# A nanobody against a Halodesulfurarchaeum GYD family protein

A helix-borne phenylalanine is the landmark of this site on a GYD family protein from Halodesulfurarchaeum. Around it lie other helical side chains, short stretches of strand and an aspartate-bearing loop. The binder was a 120-residue nanobody. All structures and outcomes here were computed, and none was confirmed by experiment.

Target sequence: MPTYIRLTNLTADGFAEIEQSASRTEQMKAMAEEMGGEIKDVFLTMGDFDFVTIAEFPNDQMYTQFALRFAEKGVADTETLKAIDEPEYLDLVQNL

Starting nanobody: QVQLQESGGGLVQPGGSLRLSCAASGLTSDYYYMSWYRQAPGKERELVATTQFASGRTQYADSVKGRFTISRDNAKNTVSLQMNSLKPEDTAVYYCNLWLVRSGVIILYWGQGTQVTVSS

Predicted complex (target, then binder):
Amino acid sequence: MPTYIRLTNLTADGFAEIEQSASRTEQMKAMAEEMGGEIKDVFLTMGDFDFVTIAEFPNDQMYTQFALRFAEKGVADTETLKAIDEPEYLDLVQNL
Amino acid sequence: QVQLQESGGGLVQPGGSLRLSCAASGLTSDYYYMSWYRQAPGKERELVATTQFASGRTQYADSVKGRFTISRDNAKNTVSLQMNSLKPEDTAVYYCNLWLVRSGVIILYWGQGTQVTVSS
């Protein structure tokens, strides 16, 4: 399944209810499973982002539906990177 | 154990300024945010400002943006809130908050609060 890297910052609304942060993470995992995907890893990060999340979904359309549904809560802003793993990357450059 | 101590509250006239301070003691080298929240009588507690310890990245409630500034002390574990152009609607108890991760768990600490009153 394709891999998506989510780079997330909490909004002011997300911080206003910071006690809900763990519950919101569990809700995200459950929503991903309902929508055919899986949250593989969640990292609280230091730097320009609050969280980095590794997700797998069957295709871009299913991932996009998940991302939009989660975004409507207004507690976080997320950027998405679609990932190519190292074996596939090395195959791509092998014929240059 | 972490303890938070707020200071700097008081009575001020509209258009005035105050500076709040929050000192954290007992904090080890953990990953954390320090924030100011406020609660007016009959209202829910709301975020005022927050800063991430490592990056210095900040967020503000829209109602205070451009008037309030959160900053870190050069000696770590202290944050300040400079409040300028104060309005009667800024009247509230202001709480310092610290959230950190320890052993994979998010832990929250709250101060006792400091009163800010803006009245003519």

Numbering runs sequentially along each chain, without an antibody scheme. At the start, nanobody Tyr33, Tyr37, Leu47 and Thr50 surrounded the target's Phe15. CDR2 faced the target's Thr45–Phe49 loop and nearby strands, while CDR3 lay against its helical Ile18 and Glu19. Every substitution was in the nanobody, and each mutant was built on and compared with the template, the best design up to that point.

## 1. Positions 33 and 57

Changing tyrosine 33 to isoleucine in CDR1 and arginine 57 to asparagine in CDR2 sharply decreased predicted affinity. Tyr33 had packed against target Phe15 and hydrogen-bonded to target Asp50. Arg57 had formed a salt bridge with the same aspartate and a hydrogen bond to target Asn9. The mutant could not be placed reliably, perhaps because Asp50 was deprived of both partners.

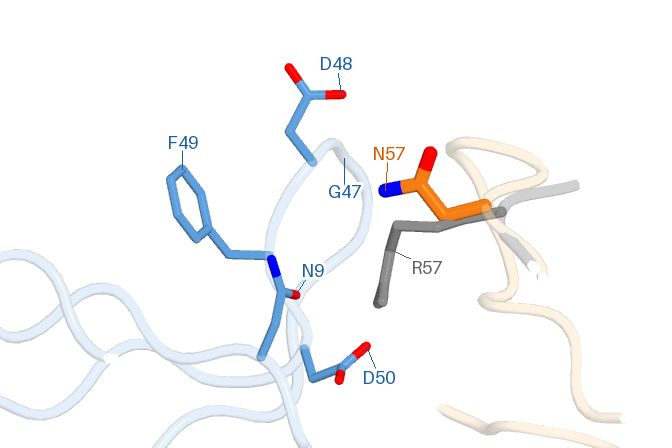
Arginine 57 to asparagine near target Asn9 and Gly47–Asp50, with the old side chain gray, the new one orange and target residues blue. Only one of the repeated predictions is pictured each time, with dashes for its possible hydrogen bonds; the text counts only contacts that most of the models share.

## 2. Position 57

Arginine 57 to glycine, made alone, was predicted to be damaging. Glycine has no side chain to reach target Asn9 or pair with Asp50, and the binding mode became uncertain. Added flexibility in CDR2 may also have contributed.

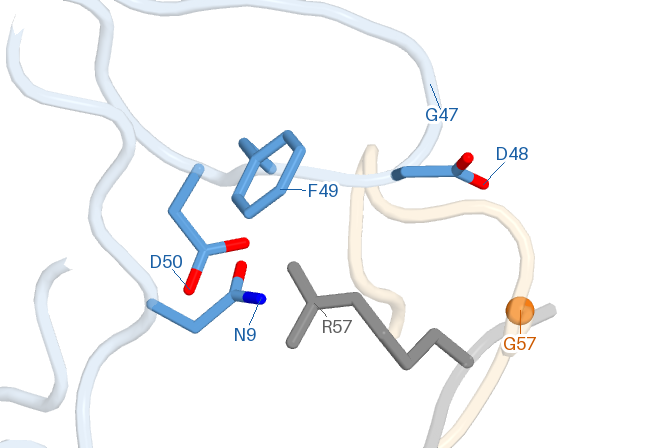
Arginine 57 to glycine near target Asn9 and Gly47–Asp50.

## 3. Positions 33 and 50

With tyrosine 33 changed to arginine and threonine 50 to isoleucine in CDR2, the nanobody was predicted to bind worse. Both original residues had rested on target Phe15. Arginine could in principle pair with target Asp50, but it lacks an aromatic ring and would add positive charge near the nanobody's Arg57. No dependable pose emerged to test this idea.

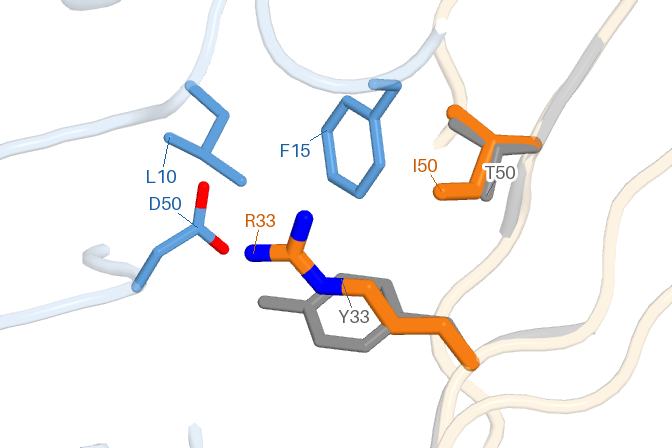
Tyrosine 33 to arginine and threonine 50 to isoleucine, laid onto the template's pose, with target Leu10, Phe15 and Asp50.

## 4. Positions 31 and 50

Tyrosine 31 to phenylalanine in CDR1, together with threonine 50 to valine, gave a predicted gain. Tyr31 had only grazed target Met46, whereas Phe31 settled against target Leu44, Thr45 and Met46. Val50 kept the contact with target Phe15, and the nanobody's Arg57 gained a hydrogen bond to the target's Gly47 backbone.

Each substitution removed a hydroxyl beside a largely nonpolar surface, which may have lowered the cost of shedding water. Their separate contributions were unknown, and both entered the template.

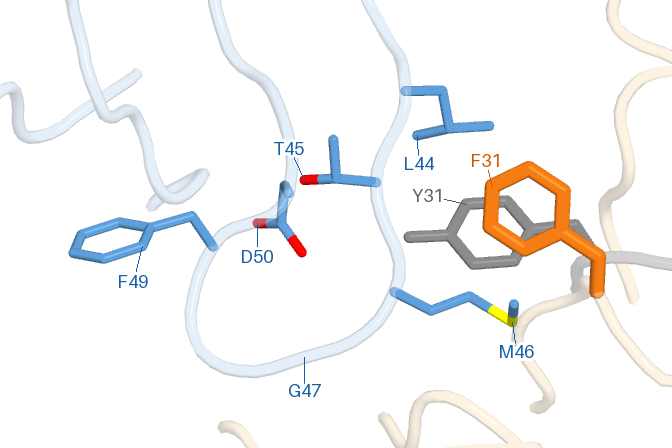
Tyrosine 31 to phenylalanine beside target Leu44–Gly47, Phe49 and Asp50.

## 5. Positions 31 and 59

Predicted affinity decreased on changing phenylalanine 31 to leucine and glutamine 59 to tyrosine in CDR2. Phe31 had covered target Leu44–Met46, and Gln59 had hydrogen-bonded to the target's Leu10 backbone. Leucine offers less flat surface, and tyrosine cannot readily mimic an amide, but the mutant's placement was too doubtful to show which mattered.

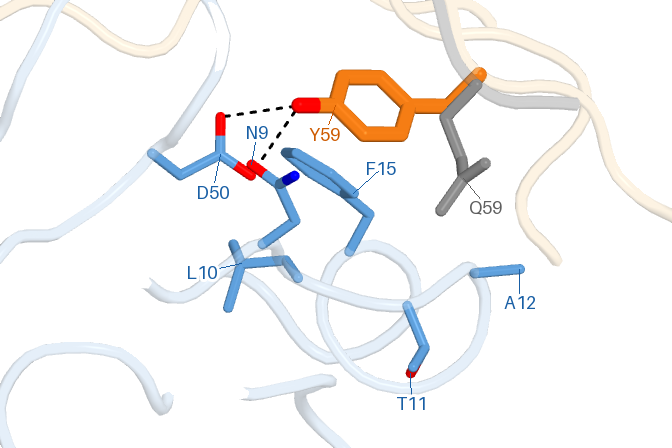
Glutamine 59 to tyrosine near target Asn9–Ala12, Phe15 and Asp50.

## 6. Positions 50 and 59

Valine 50 to phenylalanine with glutamine 59 to tryptophan produced a large predicted loss. Bulky rings replaced the compact side chain against target Phe15 and the amide bonded to target Leu10. Crowding was a plausible cause, although there was no trustworthy complex to inspect.

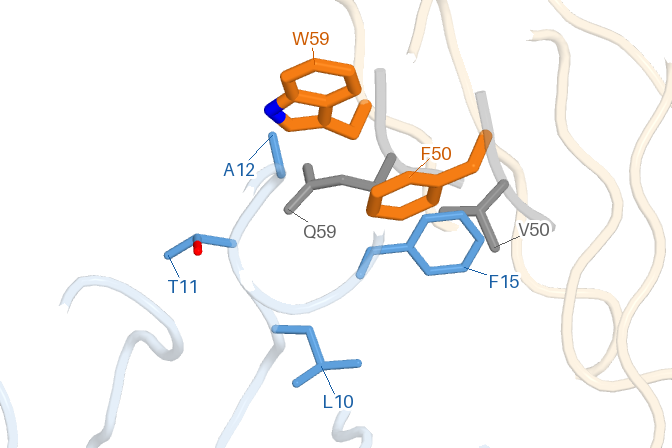
Glutamine 59 to tryptophan and valine 50 to phenylalanine near target Leu10–Ala12 and Phe15.

## 7. Positions 33 and 55

The mutant carrying tyrosine 33 to glutamate and serine 55 to tyrosine in CDR2 was predicted to bind much worse. Tyr33 had contacted target Phe15 and Asp50, and Ser55 had sat against target Gly47. The new arrangement was unresolved. Glutamate might repel Asp50, while tyrosine might not fit so close to the target's loop.

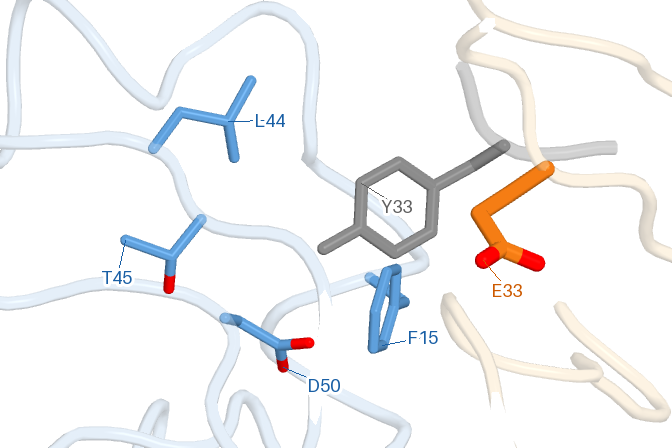
Tyrosine 33 to glutamate near target Phe15, Leu44, Thr45 and Asp50.

## 8. Positions 31 and 33

Phenylalanine 31 to tyrosine plus tyrosine 33 to asparagine was predicted to be severely damaging. The first substitution returned a hydroxyl to the ring facing target Leu44–Met46. The second left a side chain probably too short both to cover target Phe15 and to reach Asp50. Again, no convincing pose was found.

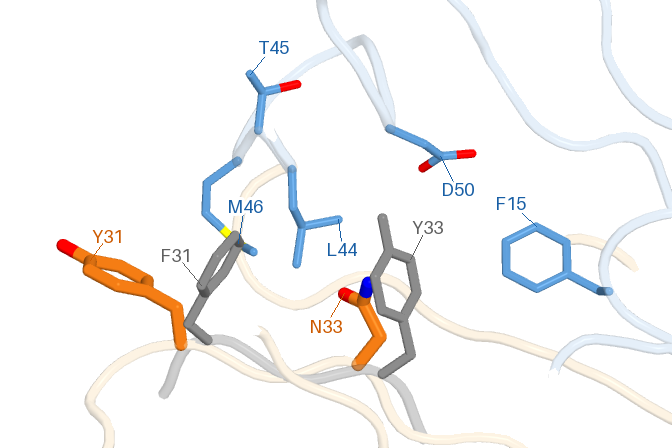
Phenylalanine 31 to tyrosine and tyrosine 33 to asparagine near target Phe15, Leu44–Met46 and Asp50.

## 9. Position 57

Arginine 57 to methionine decreased predicted affinity. Arg57 had bonded to target Asn9, Asp50 and the Gly47 backbone while lying against Asp48 and Phe49. Met57 merely brushed target Phe15 and Asp50, and the nanobody's Gln52 also lost its hydrogen bond to Gly47. Since methionine retains much of arginine's length, the charged, hydrogen-bonding tip appeared to be what counted.

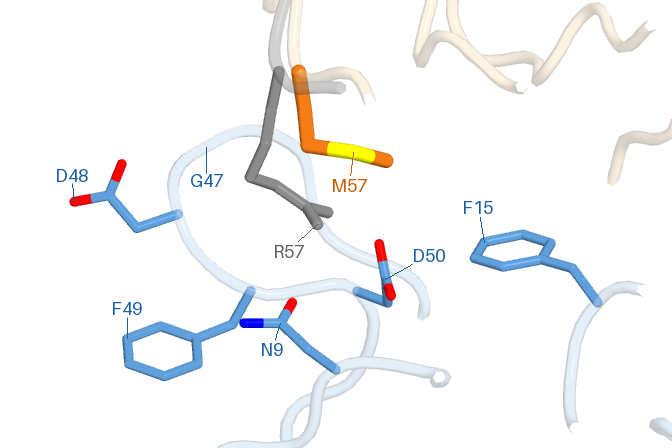
Arginine 57 to methionine near target Asn9, Phe15 and Gly47–Asp50.

## 10. Positions 50 and 108

A predicted loss followed valine 50 to threonine and leucine 108 to phenylalanine in CDR3. Thr50 still met target Phe15, Phe108 met target Ile18 and Glu19 as leucine had, and the nanobody's Gln59 gained contact with Phe15. These contacts did not explain the outcome.

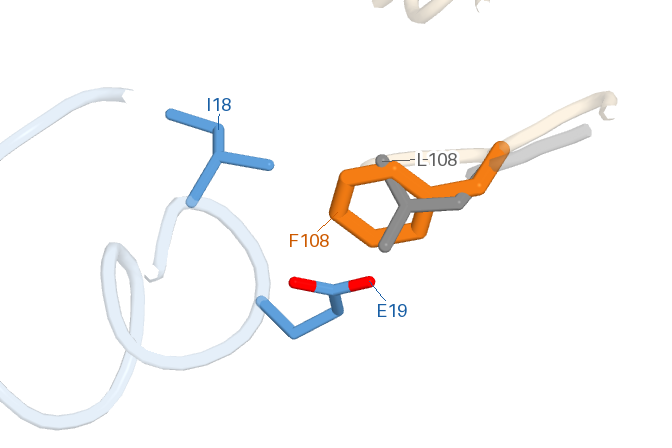
Leucine 108 to phenylalanine beside target Ile18 and Glu19.

## 11. Positions 52 and 54

Glutamine 52 to leucine and alanine 54 to glycine, both in CDR2, were together predicted to be damaging. Leu52 lay against target Met46 and Gly47 but could not reproduce glutamine's hydrogen bonds to the Thr45 and Gly47 backbone. Gly54 gave up alanine's contact with Met46.

Elsewhere, nanobody Phe31 lost target Leu44 and Thr45, and Tyr37 lost its bond to the target's Phe15 backbone. New packing by nanobody Tyr33, Arg57 and Gln59 apparently did not compensate.

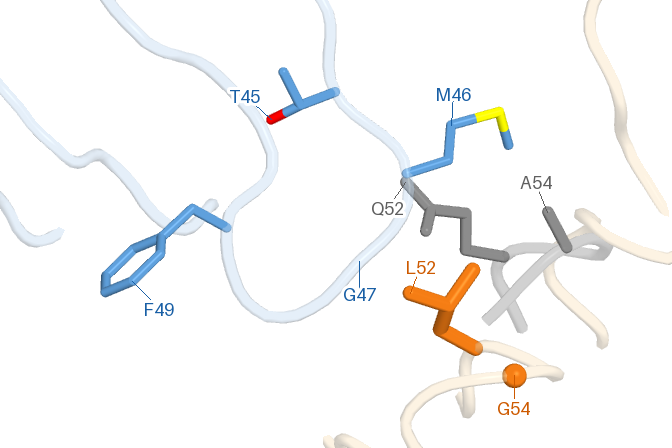
Glutamine 52 to leucine and alanine 54 to glycine beside target Thr45–Gly47 and Phe49.

## 12. Position 108

Leucine 108 to histidine increased predicted affinity. Leucine had only packed against target Ile18 and Glu19, whereas histidine both packed against Glu19 and hydrogen-bonded to it. The nanobody's Ile106 took over Ile18 and its Gln59 reached target Phe15, although framework Tyr37 lost its contacts with Phe15 and Ala16.

A polar ring probably suited the glutamate better than a hydrocarbon did. His108 was carried into the template.

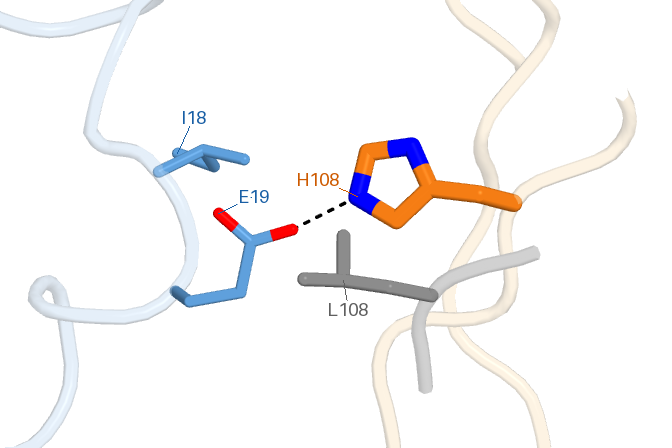
Leucine 108 to histidine beside target Ile18 and Glu19.

## 13. Positions 29 and 108

Serine 29 to valine in CDR1, combined with histidine 108 to leucine, was predicted to bind worse. Neither residue at position 29 contacted the target consistently. Leu108 lacked the hydrogen bond to target Glu19 and only skimmed the helix, and nanobody Ile106 left target Ile18, while Tyr37 regained contact with target Phe15 and Ala16. This largely undid the changes of mutant 12, pointing to position 108 as the likely cause.

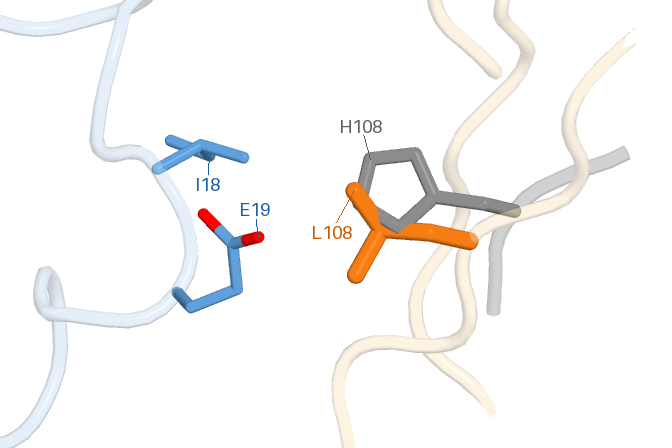
Histidine 108 to leucine beside target Ile18 and Glu19.

## 14. Positions 57 and 99

Predicted affinity decreased steeply with arginine 57 to glutamine and tryptophan 99 to isoleucine in CDR3. Arg57 had bonded to target Asn9, Asp50 and the Gly47–Phe49 backbone, and Trp99 had spanned target Phe15 and Ile18. Shorter, neutral glutamine and smaller isoleucine may have weakened both regions at once, though the mutant's orientation remained unclear.

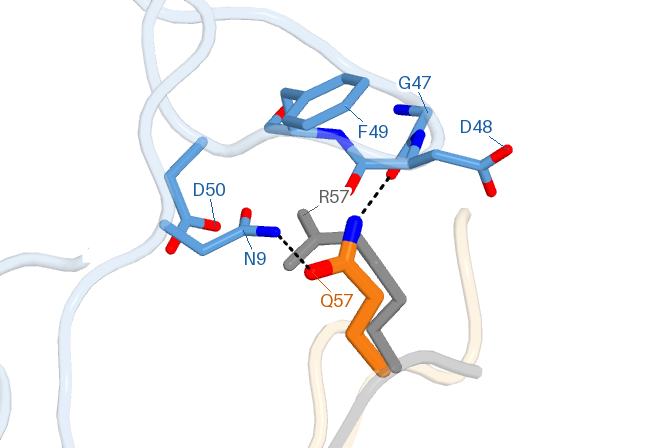
Arginine 57 to glutamine near target Asn9 and Gly47–Asp50.

## 15. Positions 55 and 57

Serine 55 to tryptophan with arginine 57 to glutamate was predicted to be highly damaging. Trp55 rested on target Met46 in place of serine's hydrogen bond to the Gly47 backbone. Glu57 lost arginine's polar network and brought a negative charge up against target Asp48, probably causing repulsion.

Nanobody Gln52 also lost its bond to target Gly47, and Ala54 left Met46. At target Glu19, nanobody Ile106 gained packing as His108 lost it.

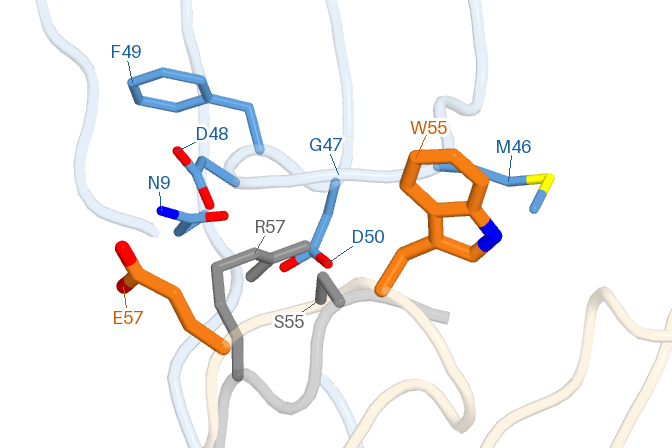
Arginine 57 to glutamate and serine 55 to tryptophan near target Asn9 and Met46–Asp50.

## 16. Positions 30 and 58

Aspartate 30 to serine in CDR1 and threonine 58 to alanine in CDR2 were jointly predicted to be advantageous. Position 30 remained at the fringe of target Met46, and position 58 had no lasting contact before or after, so the contacts offered no explanation. Removing a negative charge near an acidic target, or a subtle change in loop shape, might have helped. Both substitutions joined the template.

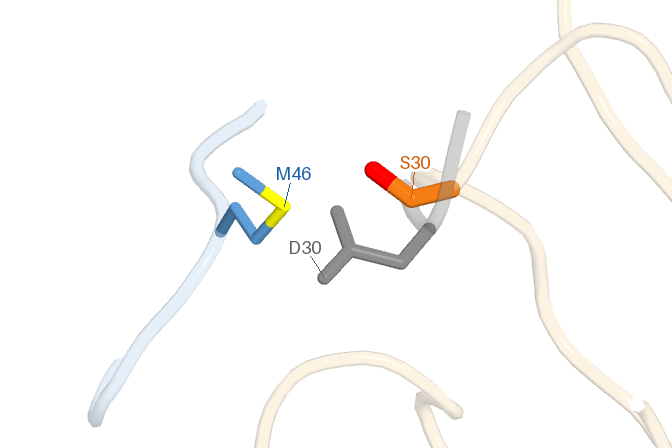
Aspartate 30 to serine near target Met46.

## 17. Positions 31 and 108

Phenylalanine 31 to tyrosine and histidine 108 to leucine brought a large predicted loss. Tyr31 made only glancing contact with target Met46, where phenylalanine had covered Leu44–Met46. Leu108 packed against target Ile18 and Glu19 without histidine's hydrogen bond.

Nanobody Tyr32 moved onto target Leu44 and Met46, and Tyr33 onto Asp50, but Arg57 lost its bond to target Gly47 and its packing against Asp48 and Phe49. The disturbance thus seemed to spread into CDR2.

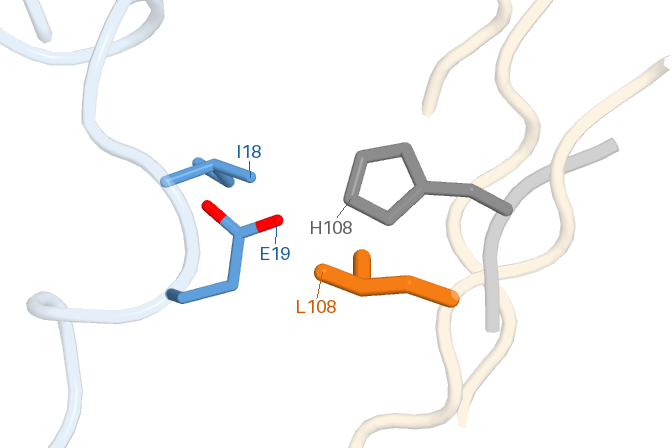
Histidine 108 to leucine beside target Ile18 and Glu19.

## The best design

Mutant 16 was the best overall, with a confidently modelled interface, and was predicted to bind far better than the starting nanobody. It carried aspartate 30 to serine, tyrosine 31 to phenylalanine, threonine 50 to valine, threonine 58 to alanine and leucine 108 to histidine.

Final nanobody: QVQLQESGGGLVQPGGSLRLSCAASGLTSSFYYMSWYRQAPGKERELVAVTQFASGRAQYADSVKGRFTISRDNAKNTVSLQMNSLKPEDTAVYYCNLWLVRSGVIIHYWGQGTQVTVSS

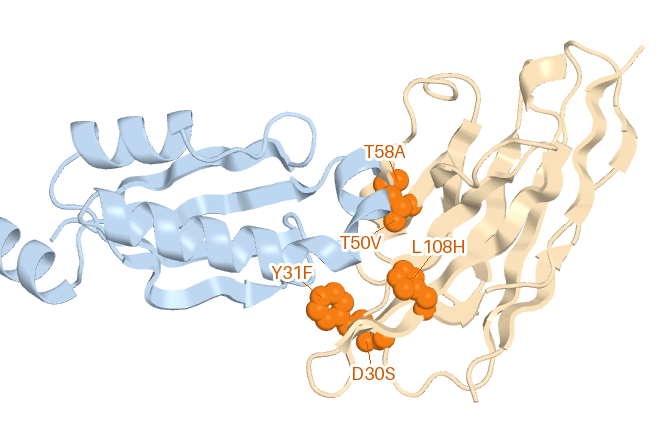
The final complex, with the target pale blue, the nanobody pale orange and side chains that differ from the start as orange spheres.

## What the predictions favor

At the target's Asn9 and Gly47–Asp50, the predictions favored a long, positively charged hydrogen-bond donor, supplied by nanobody Arg57. Even its replacement alone, by glycine or methionine, gave a predicted loss. Along the target's Thr45–Gly47, they favored a backbone-binding amide at binder position 52 and small residues at 54 and 55.

Target Phe15 was best served by a close-fitting surround of nanobody Tyr33, Leu47, Val50, Gln59 and Trp99, with Tyr33 also bonding to target Asp50. Target Leu44–Met46 suited a nonpolar ring at binder position 31. These preferences came from paired substitutions or contacts alone, so they were less certain. Better isolated was the preference for histidine at binder position 108, bonding to target Glu19 while Trp99 and Ile106 covered Ile18.

The predictions argued against acidic side chains near target Asp48 and Asp50, giving up binder Tyr33 or Arg57, and large aromatics at binder positions 50, 55 and 59.